The site on this DUF2589 domain-containing protein, from a Polyangiaceae bacterium, poses a problem of mixed chemistry. Its strands expose hydrophobic side chains beside threonines and charges of both signs, and the surrounding loops are rich in proline and basic residues. A binder has to cover the greasy part without leaving buried polar groups unpaired.

The target sequence: MKDHSKARLANVADRFGRRIQAADHAARPDLEAFCSEFRRVRDATIIPAMRDVGEELLRQSAGGRPIGNTRYAIEIEDQPAPGREAPSVTLRLFLTPRAPHGHRITFTVITRDAVKGPEILAFLEASPPPMDIARFRPDDLTEGVVEQLIVDAVEQIYACAAELPAKP

The starting minibinder, 85 residues long: MEEEELYEKLRKLVEKYEKEMRKLLLYALNNKDLSDDEIKEIFSEYNKFRNLAEKYLSGEEEFDEEAEEKLEELFASFIFYAKSV

Co-folded model of the target and the binder:
Amino acid sequence: MKDHSKARLANVADRFGRRIQAADHAARPDLEAFCSEFRRVRDATIIPAMRDVGEELLRQSAGGRPIGNTRYAIEIEDQPAPGREAPSVTLRLFLTPRAPHGHRITFTVITRDAVKGPEILAFLEASPPPMDIARFRPDDLTEGVVEQLIVDAVEQIYACAAELPAKP
Amino acid sequence: MEEEELYEKLRKLVEKYEKEMRKLLLYALNNKDLSDDEIKEIFSEYNKFRNLAEKYLSGEEEFDEEAEEKLEELFASFIFYAKSV
């Protein structure tokens, strides 16, 4: 590609990128404040609860219960793509060798119109059960609420794993 | 194709499609002003794939060539819906 054409493409990208970012910032101060509150709750409440449950699962696994090779990971997605500002946090649970990619419990922000306002959405990505969805305001999330949601999800994961047929 | 090879093909197909579907699900939730009906619908479309995939993975239904086509149709339907909201 000619250098002149490369320069034109770069200039177009810069110009449109600046316009898009300016419009996004001007449009939604309520969403910006909500995402800041979510990050505070994520760091002060959600992640500590995820860690507490994950560490207890590791401790019980070291004792051979219920399955001896349990692992977990906590993943934060701050900028999944340019122009997207809603954060998320996911607890990945590796509870059985038959699910090597693990199961996911995700807390994220959903955007809404001005009447509804933004919310925190929690959902379980467990195979084979259907996805469960819960909605929260930031003030609704305590460490106890988050722990209970995660424990319920773990119970569902184990219940479904015990019912799956063995595959070669 | 042997049953063991079919099952591994199924597992890999489901993992690949779920990964892509999840990316678009999170994008829609984070970046679009979805109504309550749209949220229900996007999760309903997501769950159609997961529910059928679970039936094949559990052995409740046999995985054959038609089953692969059905999963691909549900994947494509979700992708189309998620991009259109």
């Amino acid at each position: 590609m000619k250098d002149h054409s490369k320069a034109r493409l770069a200039n177009v990208a810069d110009r449109f990128g600046r316009r898009i970012q300016a419009a996004d910032h001007a449009a939604r101060p309520d969403l910006e404040a909500f995402c800041s509150e979510f990050r505070r709750v994520r760091d002060a409440t959600i992640i500590p609860a995820m860690r507490d449950v994950g560490e207890e699962l590791l401790r019980q696994s070291a004792g051979g219960r219920p399955i001896g090779n349990t692992r977990y990971a906590i993943e934060i997605e701050d900028q999944p793509a340019p122009g997207r500002e809603a954060p998320s946090v996911t607890l990945r649970l590796f509870l059985t060798p038959r699910a090597p990619h693990g199961h996911r419990i995700t807390f994220t922000v959903i955007t809404r119109d001005a009447v509804k306002g933004p919310e925190i959405l929690a959902f379980l990505e467990a195979s084979p059960p259907p996805m469960d969805i819960a909605r929260f305001r930031p003030d609704d999330l305590t460490e106890g609420v988050v722990e209970q949601l995660i424990v319920d999800a773990v119970e569902q994961i184990y219940a479904c794993a015990a019912e799956l047929p063995a595959k070669p | 194709m042997e049953e063991e090879e079919l099952y591994e093909k199924l597992r890999k197909l489901v993992e690949k499609y779920e990964k892509e579907m999840r990316k678009l699900l999170l994008y829609a939730l984070n970046n679009k002003d979805l109504s309550d009906d749209e949220i229900k619908e996007i999760f309903s479309e997501y769950n159609k794939f997961r529910n059928l995939a679970e039936k094949y993975l559990s052995g409740e239904e046999e995985f054959d060539e038609e089953a692969e086509e059905k999963l691909e149709e549900l994947f494509a339907s979700f992708i189309f819906y998620a991009k259109s909201v």

The binder meets the site with two helices and the loop between them. All structures and binding effects here are computed, and none is measured.

## Design 1: R22E

Our calculations indicate that R22E strongly disfavors complex formation. On helix 1, R22 hydrogen-bonds to the target's T90 and T106 and forms a salt bridge with E125, despite lying against R104. With glutamate, no reliable binding mode emerges, plausibly because an acid now faces E125 and cannot donate those hydrogen bonds.

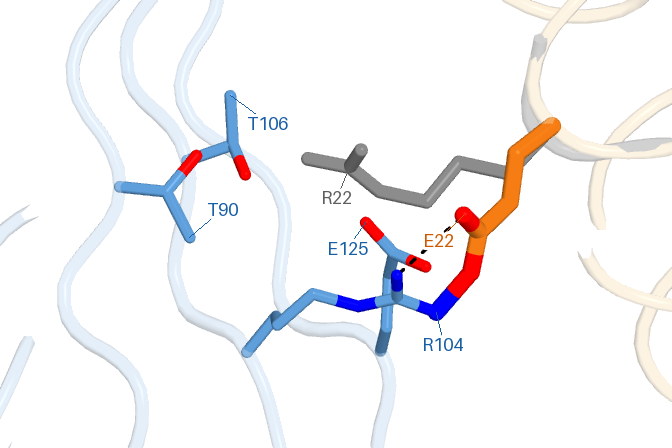
R22E, with the old side chain gray, the new one orange, and target residues T90, R104, T106 and E125 blue. The close-ups each come from a single predicted structure, whose polar contacts are dashed; the text goes by what most predictions agree on, which may be fewer bonds.

## Design 2: L34F

In the L34F variant, predicted recognition is poorer than in the starting design. This loop residue keeps its backbone hydrogen bond to target R112, but the binder shifts: its L29 loses target I110 and T111, and its N30 loses target T108. The larger ring seems to act indirectly.

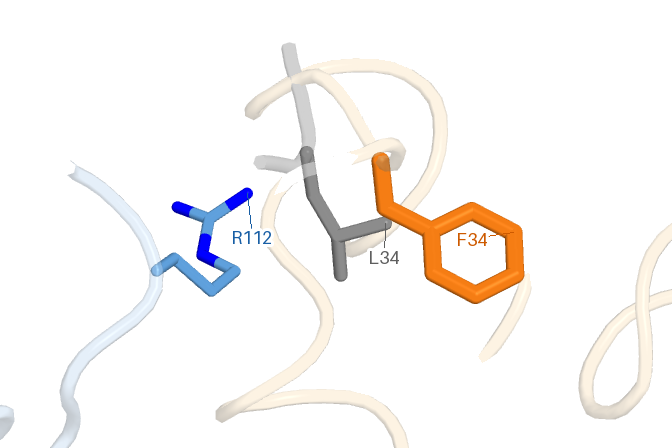
L34F beside target R112, with the old binder laid onto the new pose.

## Design 3: E60Q

With E60Q in place, the binder is predicted to outperform the starting design. The loop glutamate has no steady partner, whereas glutamine rests against target L164, and binder E18 gains a hydrogen bond to target H101. Removing the charge may ease the approach to leucine. This becomes the working design.

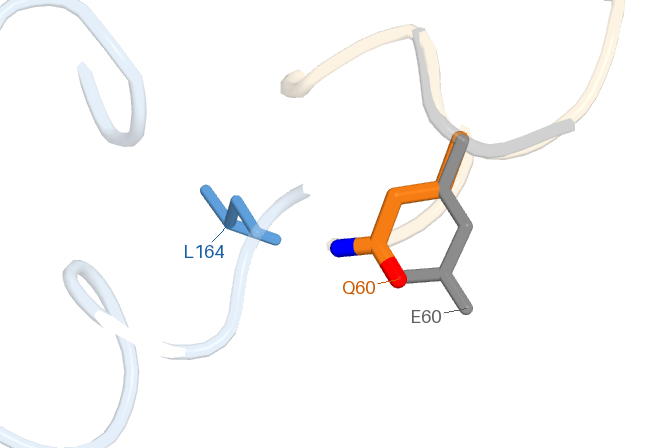
E60Q beside target L164, with the old binder laid onto the new pose.

## Design 4: N47S+N51S+L57F

The calculations indicate that N47S+N51S+L57F, all on helix 2, favors complex formation. S47 settles against target P129, position 51 gives up its hydrogen bond to target S127, and F57 covers target P100 as well as H101. The contacts just gained by binder E18 and Q60 disappear. A better fit against the prolines may be responsible, though no single mutation can take the credit. All three are carried forward.

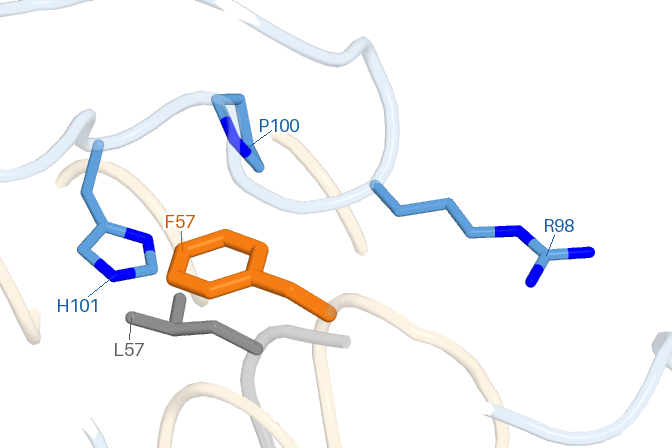
L57F with target R98, P100 and H101.

## Design 5: N30E

In the N30E variant, modelled recognition is poorer than in the working design. Near the end of helix 1, N30 hydrogen-bonds to target T108 and the V109 backbone. Glutamate turns instead to a target loop, pairing with R84 and contacting E85 and A86. The new salt bridge apparently cannot replace the amide's bonds to the strand.

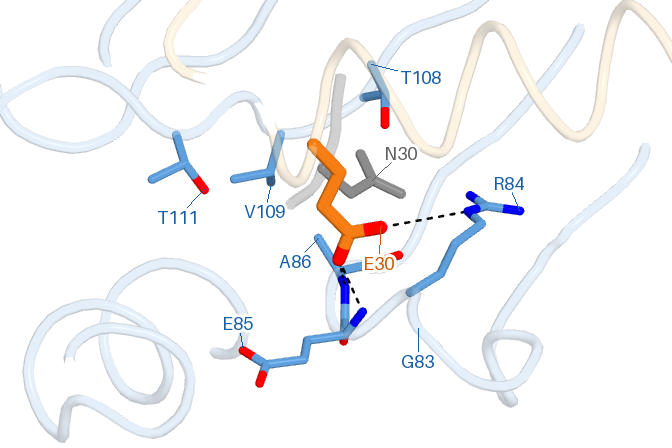
N30E with target R84, E85, A86, T108, V109 and T111.

## Design 6: L25Y+N31Y+S47L

With L25Y+N31Y+S47L, the binder is expected to fall far short of the working design. Y25 adds a hydrogen bond to target E125, Y31 reaches target P80, R84 and A86, and L47 meets target A126, S127 and P130. However, binder L26 and L29 lose target T108 and I110, respectively. The combined bulk may lift helix 1 from the strands.

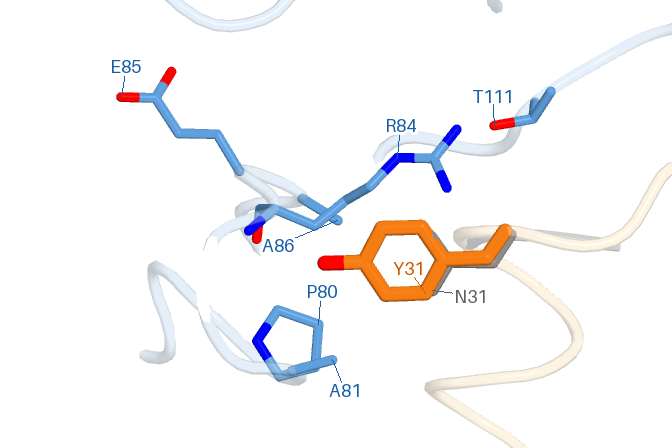
N31Y near target P80, R84 and A86, with the old binder laid onto the new pose.

## Design 7: L29V+D33S+I39V

By our calculations, L29V+D33S+I39V is roughly neutral toward complex formation. V29 retains target I110, L121 and the backbone bond to T111, but loses F123. In the loop, S33 bonds to target T111 through its backbone, while position 39 on helix 2 only grazes the target either way. Opposing effects could be hidden here, and the set is not kept.

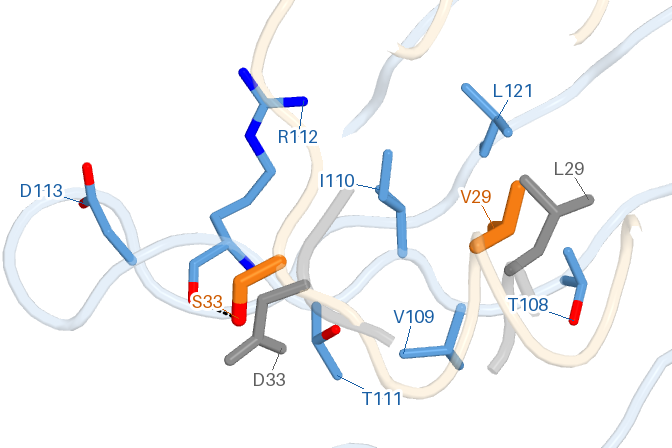
L29V and D33S with target I110, T111, R112 and L121.

## Design 8: Y7L

In the Y7L variant, predicted recognition is about equal to that of the working design. Y7, early in helix 1, leans on target P100, whereas leucine finds no steady partner. That peripheral contact looks dispensable, or is offset by gains at binder R22 and Y46. Tyrosine stays.

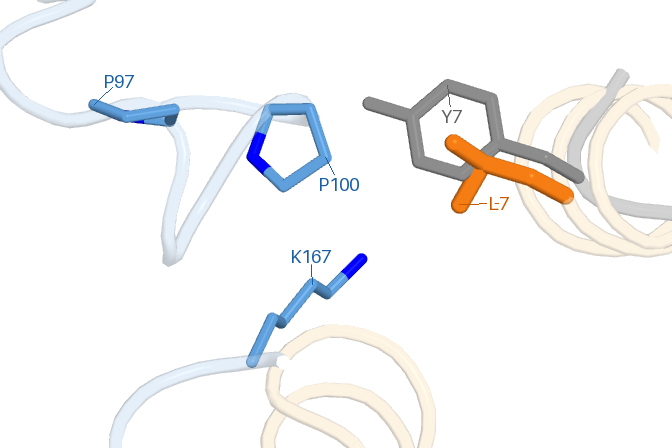
Y7L with target P97, P100 and K167.

## Design 9: R22K+Y27M+E54K

With R22K+Y27M+E54K in place, the binder is predicted to underperform the working design badly. Beforehand, R22 engages target T90 and E125, Y27 touches target A81, and E54 hydrogen-bonds to target S127. Afterwards there is no convincing complex to inspect. Lysine keeps arginine's charge without its fan of hydrogen-bond donors, a plausible cause, but the other mutations may contribute.

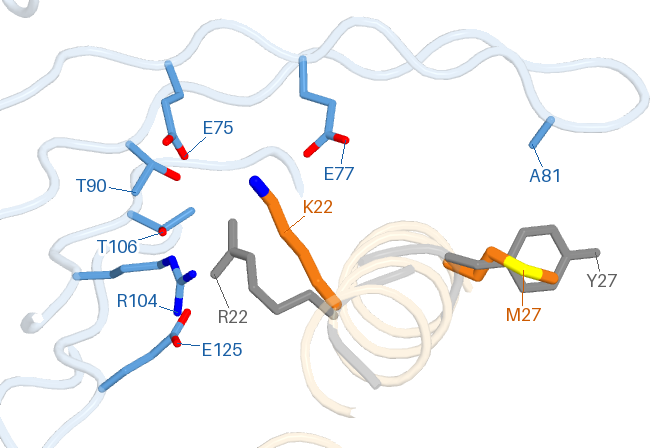
R22K and Y27M laid onto the earlier design's pose, near target A81, T90, R104 and E125.

## Design 10: R22S

Our calculations indicate that R22S strongly disfavors the complex. Serine hydrogen-bonds to target R104 but loses T90 and E125, and binder L29 loses its backbone bond to target T111. Relieving the like-charge contact with R104 appears to be worth much less than arginine's reach across the strands.

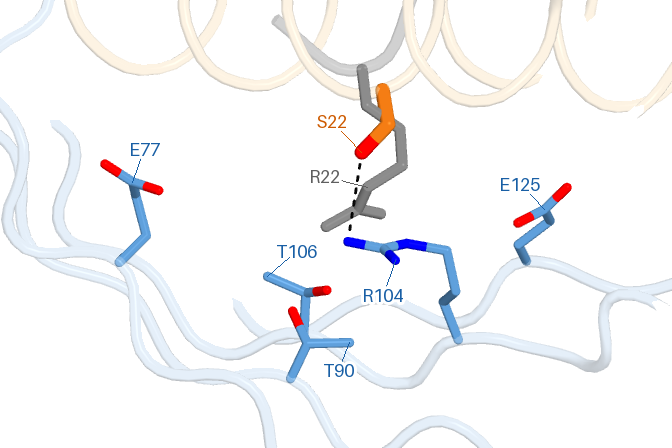
R22S with target E77, T90, R104, T106 and E125.

## Design 11: S58P

In the S58P variant, computed recognition is poorer than in the working design. Serine, late in helix 2, only brushes target R98 and K167. Proline sits against R98, but binder Y7, L25 and D33 lose target P100, F123 and T111, respectively. Lacking a backbone NH, proline may distort the helix end.

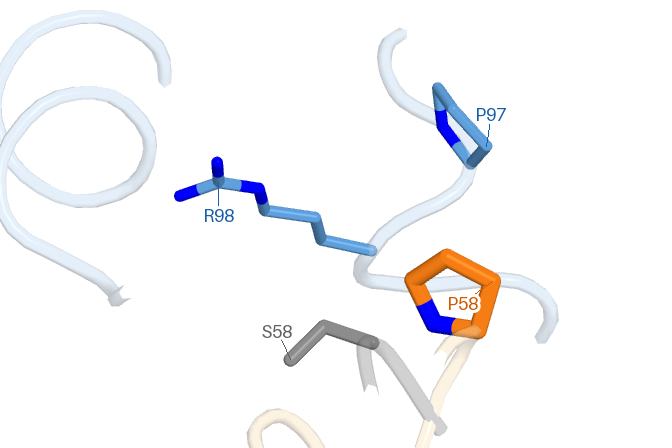
S58P near target P97 and R98, with the old binder laid onto the new pose.

## Design 12: D33S

With D33S alone, the binder is predicted to outperform the working design. Aspartate hydrogen-bonds to target T111 and lies against R112; serine holds T111 through both side chain and backbone. Binder K32 loses its own bond to T111, but R22, L26 and F43 gain target T106, F123 and P130, respectively. A small, neutral residue probably seats the loop better, which suggests that L29V, I39V or both masked the benefit in design 7. D33S is carried forward.

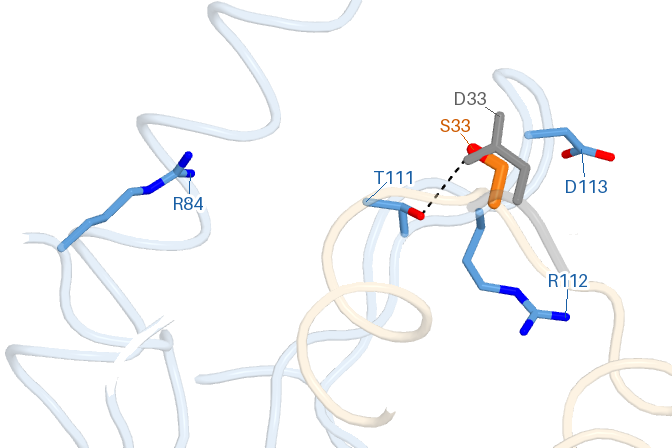
D33S with target R84, T111, R112 and D113.

## Design 13: S33K+S47I+R50T

The calculations indicate that S33K+S47I+R50T weighs heavily against complex formation. K33 gives up target T111 and lies against R112, another positive side chain. I47 trades target P129 for S127, and the shorter T50 loses target H101 and P128. Both the loop and helix 2 seem to suffer, so the blame cannot be apportioned.

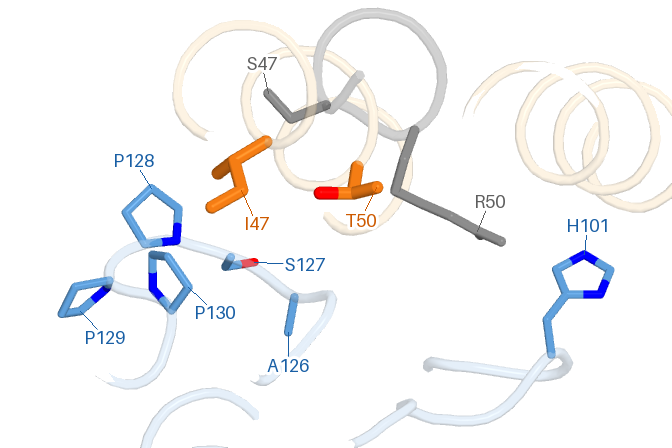
S47I and R50T with target H101 and A126 through P130.

## Design 14: L26M

In the L26M variant, predicted recognition falls below that of the working design. From helix 1, leucine touches target E77, S88, T108 and F123, while methionine keeps only T108. Branched leucine probably fills this spot better than a flexible chain, and new contacts with target H101 elsewhere do not compensate.

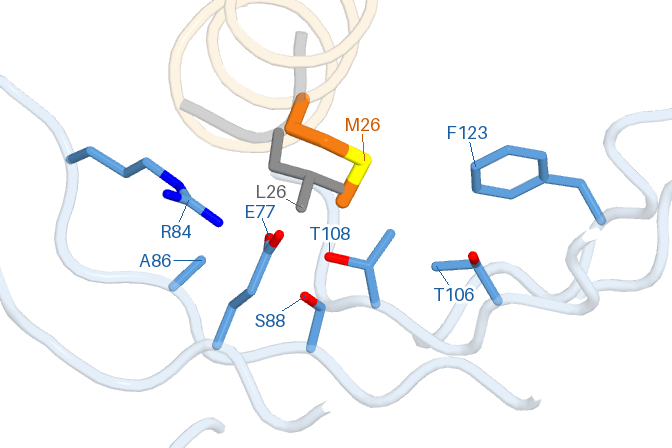
L26M with target E77, S88, T108 and F123.

## Design 15: L29F

With L29F in place, the binder is expected to underperform the working design by a wide margin. The ring keeps leucine's contacts and adds target T108 and L121, but the binder moves. Its L26 loses target F123, S33 loses its backbone bond to target T111, and Y46 loses target P130. Phenylalanine likely fits only by displacing the surrounding interface.

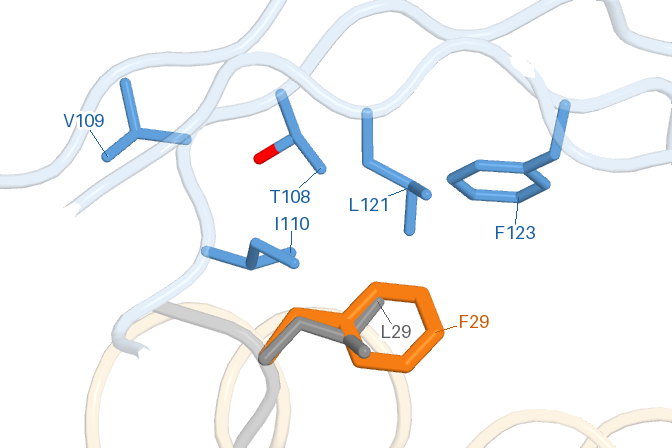
L29F with target T108, I110, L121 and F123.

## What the target wants

The best is design 12, carrying D33S+N47S+N51S+L57F+E60Q. It is predicted to bind far better than the start, with a confidently modelled interface.

Its sequence: MEEEELYEKLRKLVEKYEKEMRKLLLYALNNKSLSDDEIKEIFSEYSKFRSLAEKYFSGQEEFDEEAEEKLEELFASFIFYAKSV

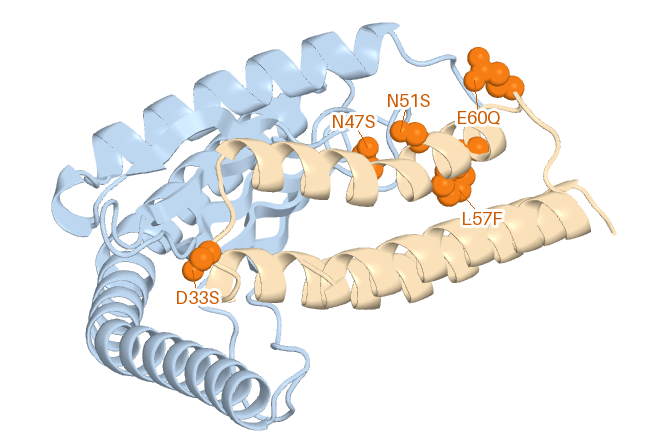
The final complex, with the target pale blue, the binder pale orange and side chains that differ from the start as orange spheres.

The predictions favor a helix anchored on the strands by arginine at binder position 22, which pairs with target E77 and E125 and hydrogen-bonds to T90 and T106. They favor leucines at 26 and 29 over the target's T108, I110 and F123, and asparagine at 30 to bond with target T108 and the V109 backbone. In the loop, they prefer a small hydroxyl side chain at 33, facing target T111.

On helix 2, serines at 47 and 51 and phenylalanine at 57 are favored as a set, with neutral glutamine just beyond at 60. Binder D36 pairs with target R112 and R135, and F43 covers target F123 and P130, though neither position is tested by mutation.

The predictions argue against replacing R22, or placing methionine at 26, phenylalanine at 29 or 34, glutamate at 30 or proline at 58. Larger hydrophobic residues at 47 are suspect, but appear only in combinations. Above all, extra local contacts are a poor trade when they unseat helix 1 and the following loop from the target's T108 to T111 stretch.